User: A phenylalanine stands out from a helix at this site on Spherulin-4 from Hamadaea, the target of an 84-residue minibinder.

Target sequence: MGRHLTIYAHPVAGPVNAGVPLGYLDLAFGSRPVESVKAELDEWGAQAVGGLFFDQVPTSPFSIGPVAMAVRAARRLGFDTILLNPGRPTDSLYRGLGAIICTFEGDWIDYQAGTEDGVRPGDGHVVHGVPGERMEQCLELMRGRGAAWGVATSAGCLAPALATA

Starting binder: MTKEEKAKEQLQRNIEIHKLDKQNIPFYDKEALKITLISTKLIIKNLEIIIKIVKNDKKALKEAKKAKKNFEKLAKEVKKMIKQ

Folding the sequences together gives this model.
Amino acid sequence: MGRHLTIYAHPVAGPVNAGVPLGYLDLAFGSRPVESVKAELDEWGAQAVGGLFFDQVPTSPFSIGPVAMAVRAARRLGFDTILLNPGRPTDSLYRGLGAIICTFEGDWIDYQAGTEDGVRPGDGHVVHGVPGERMEQCLELMRGRGAAWGVATSAGCLAPALATA
Amino acid sequence: MTKEEKAKEQLQRNIEIHKLDKQNIPFYDKEALKITLISTKLIIKNLEIIIKIVKNDKKALKEAKKAKKNFEKLAKEVKKMIKQ
């Protein structure tokens, strides 16, 4: 769809490559009707993107159902690269879903100051407000911290403001 | 939202998940089936909690018990499919 938001993500292990466009989908912490999420996934299935980026992912083990459903539906459509953005660590059961968990989300200043407990090698890191001339520096910092995937953007946020639920 | 209202919302999402999984499990690969089994077991535990919260709402209680039974059947079906 021409109005779909894409998120450019970088696999930071090994040589740096151009960003991979991922289709953006907001899970609203699992509150969305399942048919609405499924319909958006089907729309992304018709697009030429390299994977999916799920935003507003919950962290509780009891909220895993909607997230697991979304990941399974995405894989059935042929998407193997799936990032889940709770913006912080989740319950460990989320690591069994076959997706990359984005355990850090913050601005470039916060990222330079350090990450908090619960961030692990192999996670995704999301950093916004990165000046264009600092993009390589941001990606190198992600690599040094062991991230598997990085999202580094000059924008102040990943998507337009969401309606309050 | 009250605790009861949140439980009923979770119940509705679980019912929707079951409907989708029932339609799609013939097409899941083994990794998707394993993920489904993990999430189904957690949903059953969540439904046990929901049952306790909605115990004074006869309609919601009946729906929650039915949903739990449906996910228990799904777990058995998924286990069988993983072995094939």

How do they meet?

Expert: The structures are generated by a model and the binding effects predicted from them, so neither is measured. Binder helix 1 runs past the target's Ser31 to Pro33 loop and over its Gly65 and Pro66. Helix 2 reaches that phenylalanine, Phe62, and a hydrophobic patch including target Ile64, Leu93 and Leu97. Binder Asp21, Thr36 and Ser39 make polar contacts with target Arg72. Each step edits the running best.

User: Identify the impact of Leu42Val on binding strength.

Expert: Predicted binding strength increases greatly, and the edit is kept. On helix 2, leucine lies against target Ile64 and Leu93, while valine meets Ile64 and Phe62. Binder Asp29 also gains a salt bridge to target Arg75, and Ile38 reaches target Gly96. The shorter side chain may let the helix settle differently.

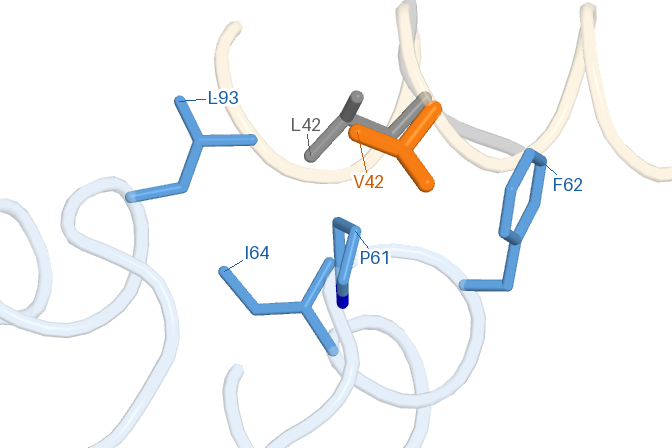
Leu42Val, with the old side chain gray, the new one orange, and target Pro61, Phe62, Ile64 and Leu93 blue. Throughout, dashed lines are the polar contacts of just the one model drawn; the text follows the consensus of the predictions, so the two can differ.

User: Is Ile17Pro expected to keep, gain or lose binding?

Expert: It is expected to lose a great deal. Isoleucine on helix 1 covers target Gly65, Pro66 and Met69, whereas the variant cannot be placed reliably. Proline lacks the backbone hydrogen that a helix needs and probably distorts this stretch.

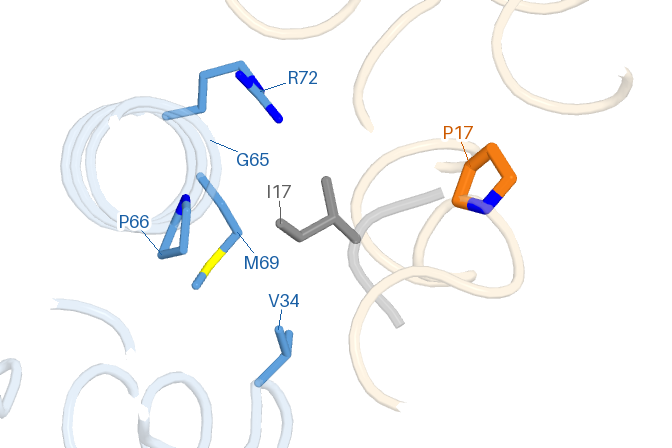
Ile17Pro laid onto the earlier pose, near target Gly65, Pro66 and Met69.

User: What does Ile49Val do to the strength of the complex?

Expert: It strengthens the modelled complex and joins Val42 in the running best. Both side chains touch target Phe62 from helix 2, and binder Lys45 now touches it too. Trimming a methyl group may help the helix fit around the ring.

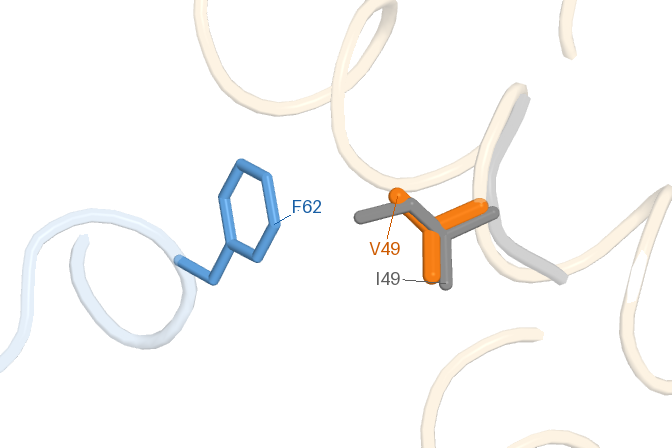
Ile49Val beside target Phe62.

User: Could Glu9Asp/Arg13Glu/Phe27Tyr cost the binder some of its grip?

Expert: Yes, the predicted grip loosens sharply, and the binder sits differently. All three lie on helix 1. Arg13 hydrogen-bonds to the backbone of target Ser31 and rests on Arg32 and Pro33, but glutamate only grazes target Ser63. Asp9 has no lasting contact, while Tyr27 leaves target Arg76 for Val34, Glu35 and Lys38. The charge reversal may contribute, though this step does not isolate it.

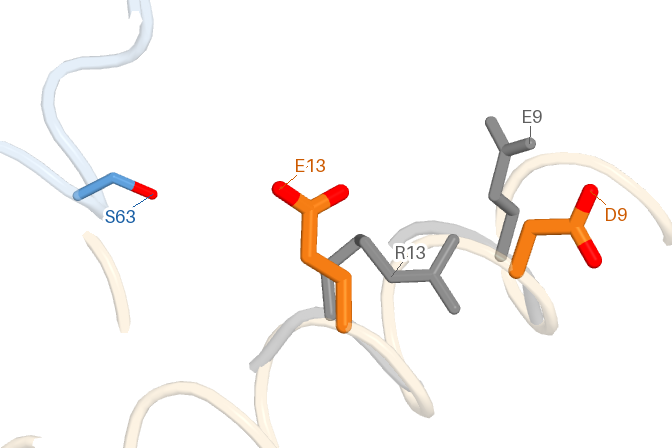
Arg13Glu and Glu9Asp, with target Ser63.

User: How does Arg13Trp/Asp21Ala/Tyr28Arg affect binding strength?

Expert: Predicted strength decreases steeply, and no dependable pose emerges. The edits remove the arginine that holds the target loop, along with two partners of target Arg72: the salt-bridging Asp21 and the hydrogen-bonding Tyr28 in the binder's loop. The new arginine might also repel Arg72.

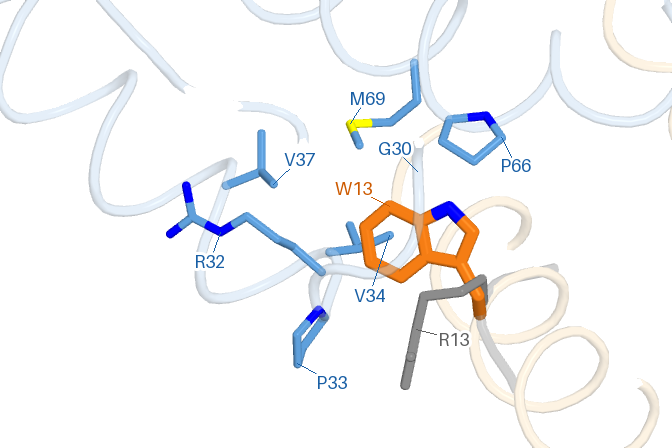
Arg13Trp laid onto the earlier pose, near target Arg32, Pro33 and Val34.

User: Should Glu9Val/Lys19Glu/Glu31Met keep, gain or lose binding?

Expert: It is predicted to lose heavily, in a different pose. On helix 1, positions 9 and 19 give up faint contacts with target Ser31 and Glu35. On helix 2, Glu31 lies against target Arg75, while methionine meets Arg72 instead. Each edit changes charge, so the electrostatic match may suffer.

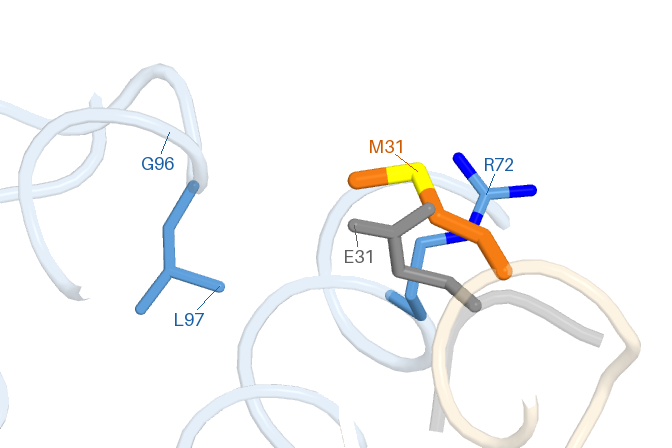
Glu31Met with target Arg72, Gly96 and Leu97.

User: What does Asp21Asn/Phe27Lys/Tyr28Phe do to the complex?

Expert: It greatly weakens the computed complex and changes the pose. Neutral Asn21 loses the salt bridge to target Arg72. Phe28, lacking the tyrosine hydroxyl, leaves that arginine for target Gly65 and Met69. Lys27 pairs with target Glu35, which apparently cannot make up for the losses.

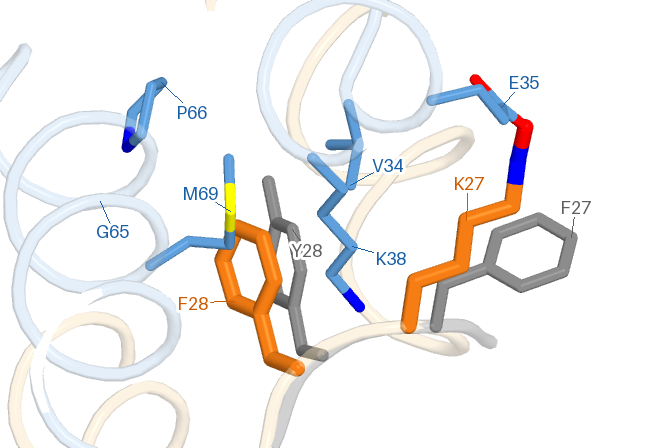
Tyr28Phe and Phe27Lys with target Val34, Glu35, Gly65 and Met69.

User: Could Ile35Gln cost the binder some grip?

Expert: Yes, the modelled grip loosens greatly. Isoleucine on helix 2 nestles against target Ala68, Arg72 and Leu97, while glutamine merely brushes Arg72 and Arg75. Binder Tyr28 loses its hydrogen bond, and Asp29 its salt bridge. In this design, nonpolar contact at position 35 seems to help seat the helix.

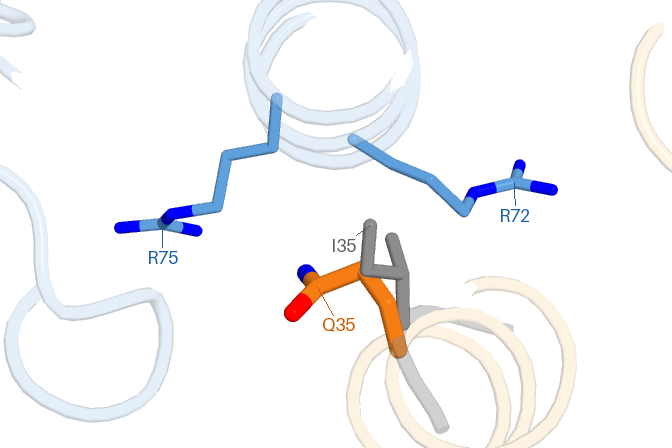
Ile35Gln beside target Arg72 and Arg75.

User: Identify the impact of Ile35Leu on binding strength.

Expert: Predicted strength decreases greatly. Leucine lies against target Arg72 and Arg75 but misses Ala68 and Leu97, and the same bonds from binder Tyr28 and Asp29 disappear. Since leucine is also hydrophobic, isoleucine's shape probably matters here.

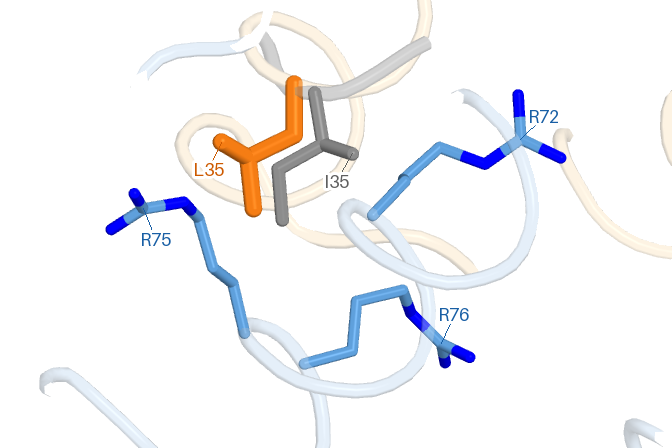
Ile35Leu with target Arg72, Arg75 and Arg76.

User: Is Arg13Asn likely to keep, gain or lose binding?

Expert: A large loss is predicted. Asparagine hydrogen-bonds to the target backbone at Arg32 and Val34 instead of Ser31. Binder Glu16 loses its bond to target Val34 and approaches the like-charged Glu35, while binder Ile17 leaves Gly65 and Pro66. The shorter side chain may draw helix 1 out of place.

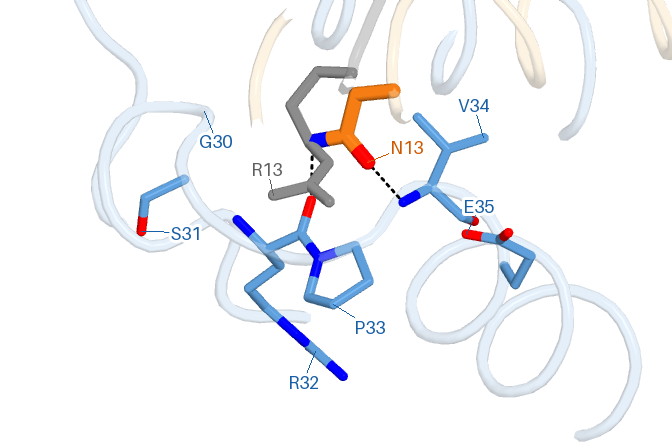
Arg13Asn beside target Gly30 to Glu35.

User: What does Arg13Lys do to the strength of the complex?

Expert: It weakens the predicted complex greatly. Lysine keeps the charge and bonds to the backbone of target Ser31 and Arg32, but its packing moves from Arg32 and Pro33 to Ser31 and Pro66. Binder Lys45 also leaves target Phe62. Charge alone seems insufficient, and arginine's broad, flat end may suit this loop better.

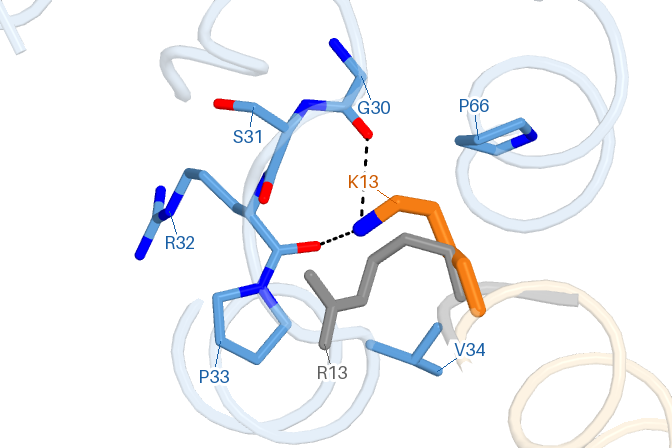
Arg13Lys with target Ser31, Arg32, Pro33 and Pro66.

User: Could Lys19Tyr cost the binder any grip?

Expert: No, the predicted grip stays about as before, and the edit is not carried forward. This helix 1 lysine only skims target Glu35, and tyrosine finds no consistent partner, suggesting a peripheral position.

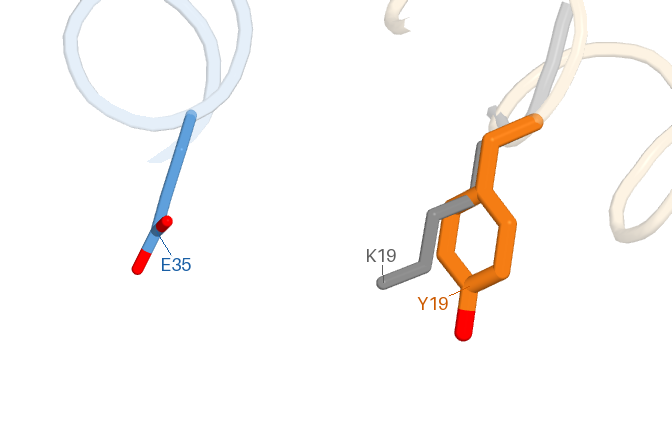
Lys19Tyr with target Glu35.

User: How does Arg13Glu/Ile35Trp/Thr36Glu affect binding strength?

Expert: Computed strength falls steeply, and the pose shifts. Trp35 spreads over target Ile64, Ala68, Leu93, Gly96 and Leu97. However, Glu13 loses the target loop, and Glu36 on helix 2 gives up threonine's hydrogen bond to target Arg72. Any benefit from covering the hydrophobic patch appears to be outweighed.

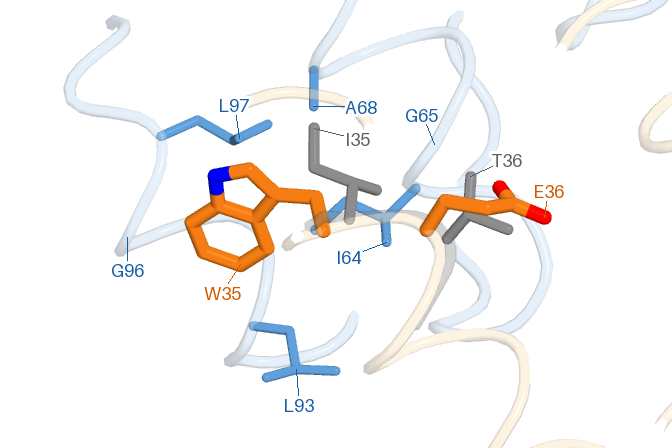
Ile35Trp and Thr36Glu with target Ile64, Gly65, Ala68, Leu93 and Leu97.

User: Is Ile35Gln/Val42Phe/Asn46Ala expected to keep, gain or lose binding?

Expert: It is expected to gain, and these helix 2 edits enter the running best. Where valine meets target Phe62 and Ile64, Phe42 spans Ile64, Leu93, Gly96 and Leu97. Ala46 keeps asparagine's contact with Phe62, and a shifted pose brings binder Lys3, Lys6 and Ala7 onto that ring. Gln35 retains only target Arg72.

Ile35Gln alone is strongly unfavorable in the predictions, so its companions probably compensate, perhaps because Phe42 takes over target Leu97 and the small alanine makes room. Their shares cannot be separated.

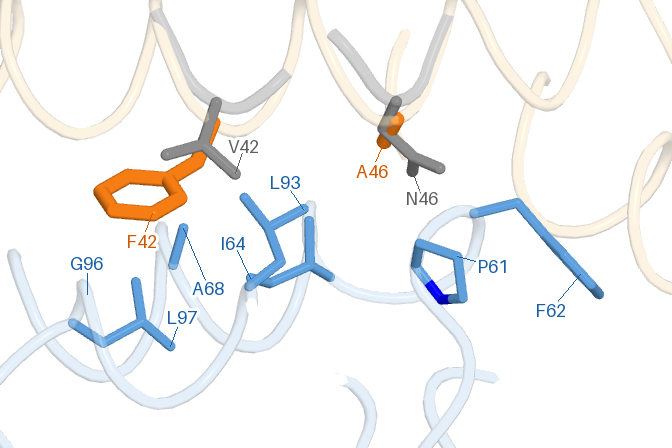
Val42Phe and Asn46Ala with target Phe62, Ile64, Leu93, Gly96 and Leu97.

User: What does Ala7Glu do to the complex?

Expert: It greatly weakens the modelled complex. Glutamate on helix 1 still touches target Phe62, but the pose shifts and binder Lys3 and Lys6 leave the ring. A larger, charged side chain probably fits poorly against this aromatic surface.

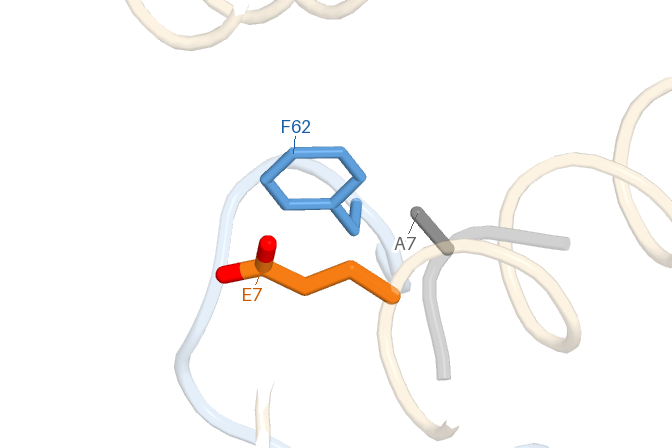
Ala7Glu beside target Phe62.

User: Could Ala7Phe/Ile17Val/Asp21Ser cost the binder some grip?

Expert: Yes, the predicted grip loosens severely, leaving no trustworthy pose. These helix 1 edits add bulk beside target Phe62, shorten the side chain over target Gly65 and Pro66, and remove the charge paired with target Arg72. Any of them could contribute.

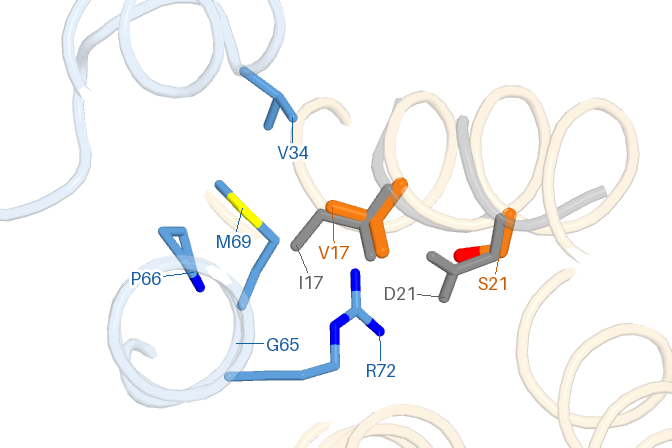
Ile17Val and Asp21Ser laid onto the earlier pose, near target Gly65, Pro66, Met69 and Arg72.

User: Identify the impact of Ile17Met on binding strength.

Expert: Predicted strength is essentially unaffected, so the running best keeps isoleucine. Both side chains cover target Val34, Gly65, Pro66 and Met69, which suggests that a flexible hydrophobic residue of similar size serves as well.

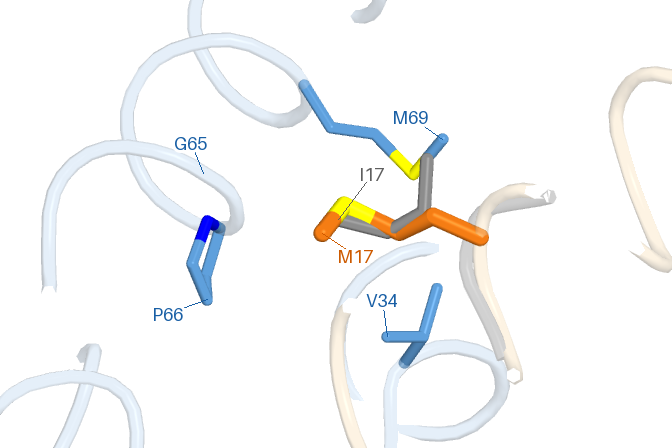
Ile17Met with target Val34, Gly65, Pro66 and Met69.

User: Should Arg13Glu/Asn14Leu/Phe42Ile keep, gain or lose binding?

Expert: A heavy loss is expected, with the binder docked differently. Glu13 lets go of the target loop. On helix 1, Leu14 meets target Phe62, where asparagine only grazes Gly65 and Pro66. Ile42 leaves the hydrophobic patch for target Pro61 and Phe62. Two likely anchors go together, so neither takes sole blame.

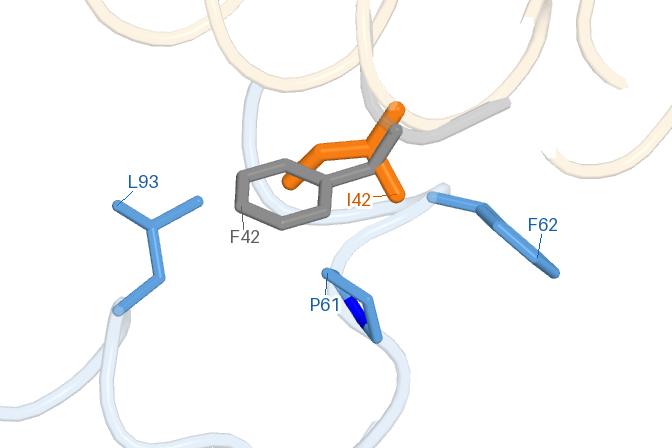
Phe42Ile with target Pro61, Phe62 and Leu93.

User: Which design is best overall?

Expert: It is the one carrying Ile35Gln/Leu42Phe/Asn46Ala/Ile49Val. It is predicted to bind far better than the start, with a confidently modelled interface.

Final binder: MTKEEKAKEQLQRNIEIHKLDKQNIPFYDKEALKQTLISTKFIIKALEVIIKIVKNDKKALKEAKKAKKNFEKLAKEVKKMIKQ

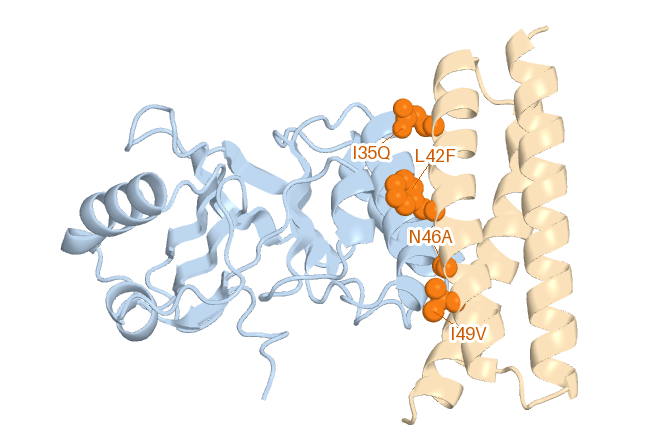
The whole final complex, with the target pale blue, the binder pale orange and side chains that differ from the start as orange spheres.

User: What does this target want from a binder?

Expert: The predictions favor enclosing target Phe62 between both helices, with compact nonpolar side chains at binder positions 7, 46 and 49. They also favor covering the patch around target Leu97, either with Ile35 or, in the best design, with Phe42. The support for Phe42 and Ala46 comes from their combination with Gln35.

On helix 1, they favor arginine at 13 for the backbone of target Ser31, and isoleucine or methionine at 17 over target Gly65 and Pro66. Binder Asp21 and Ser39 give target Arg72 polar partners, although no single edit tests either.

They disfavor proline at 17, glutamate at 7, lysine or asparagine at 13, and combinations that strip target Arg72 of its partners. They also argue against replacing Ile35 without compensating edits along helix 2.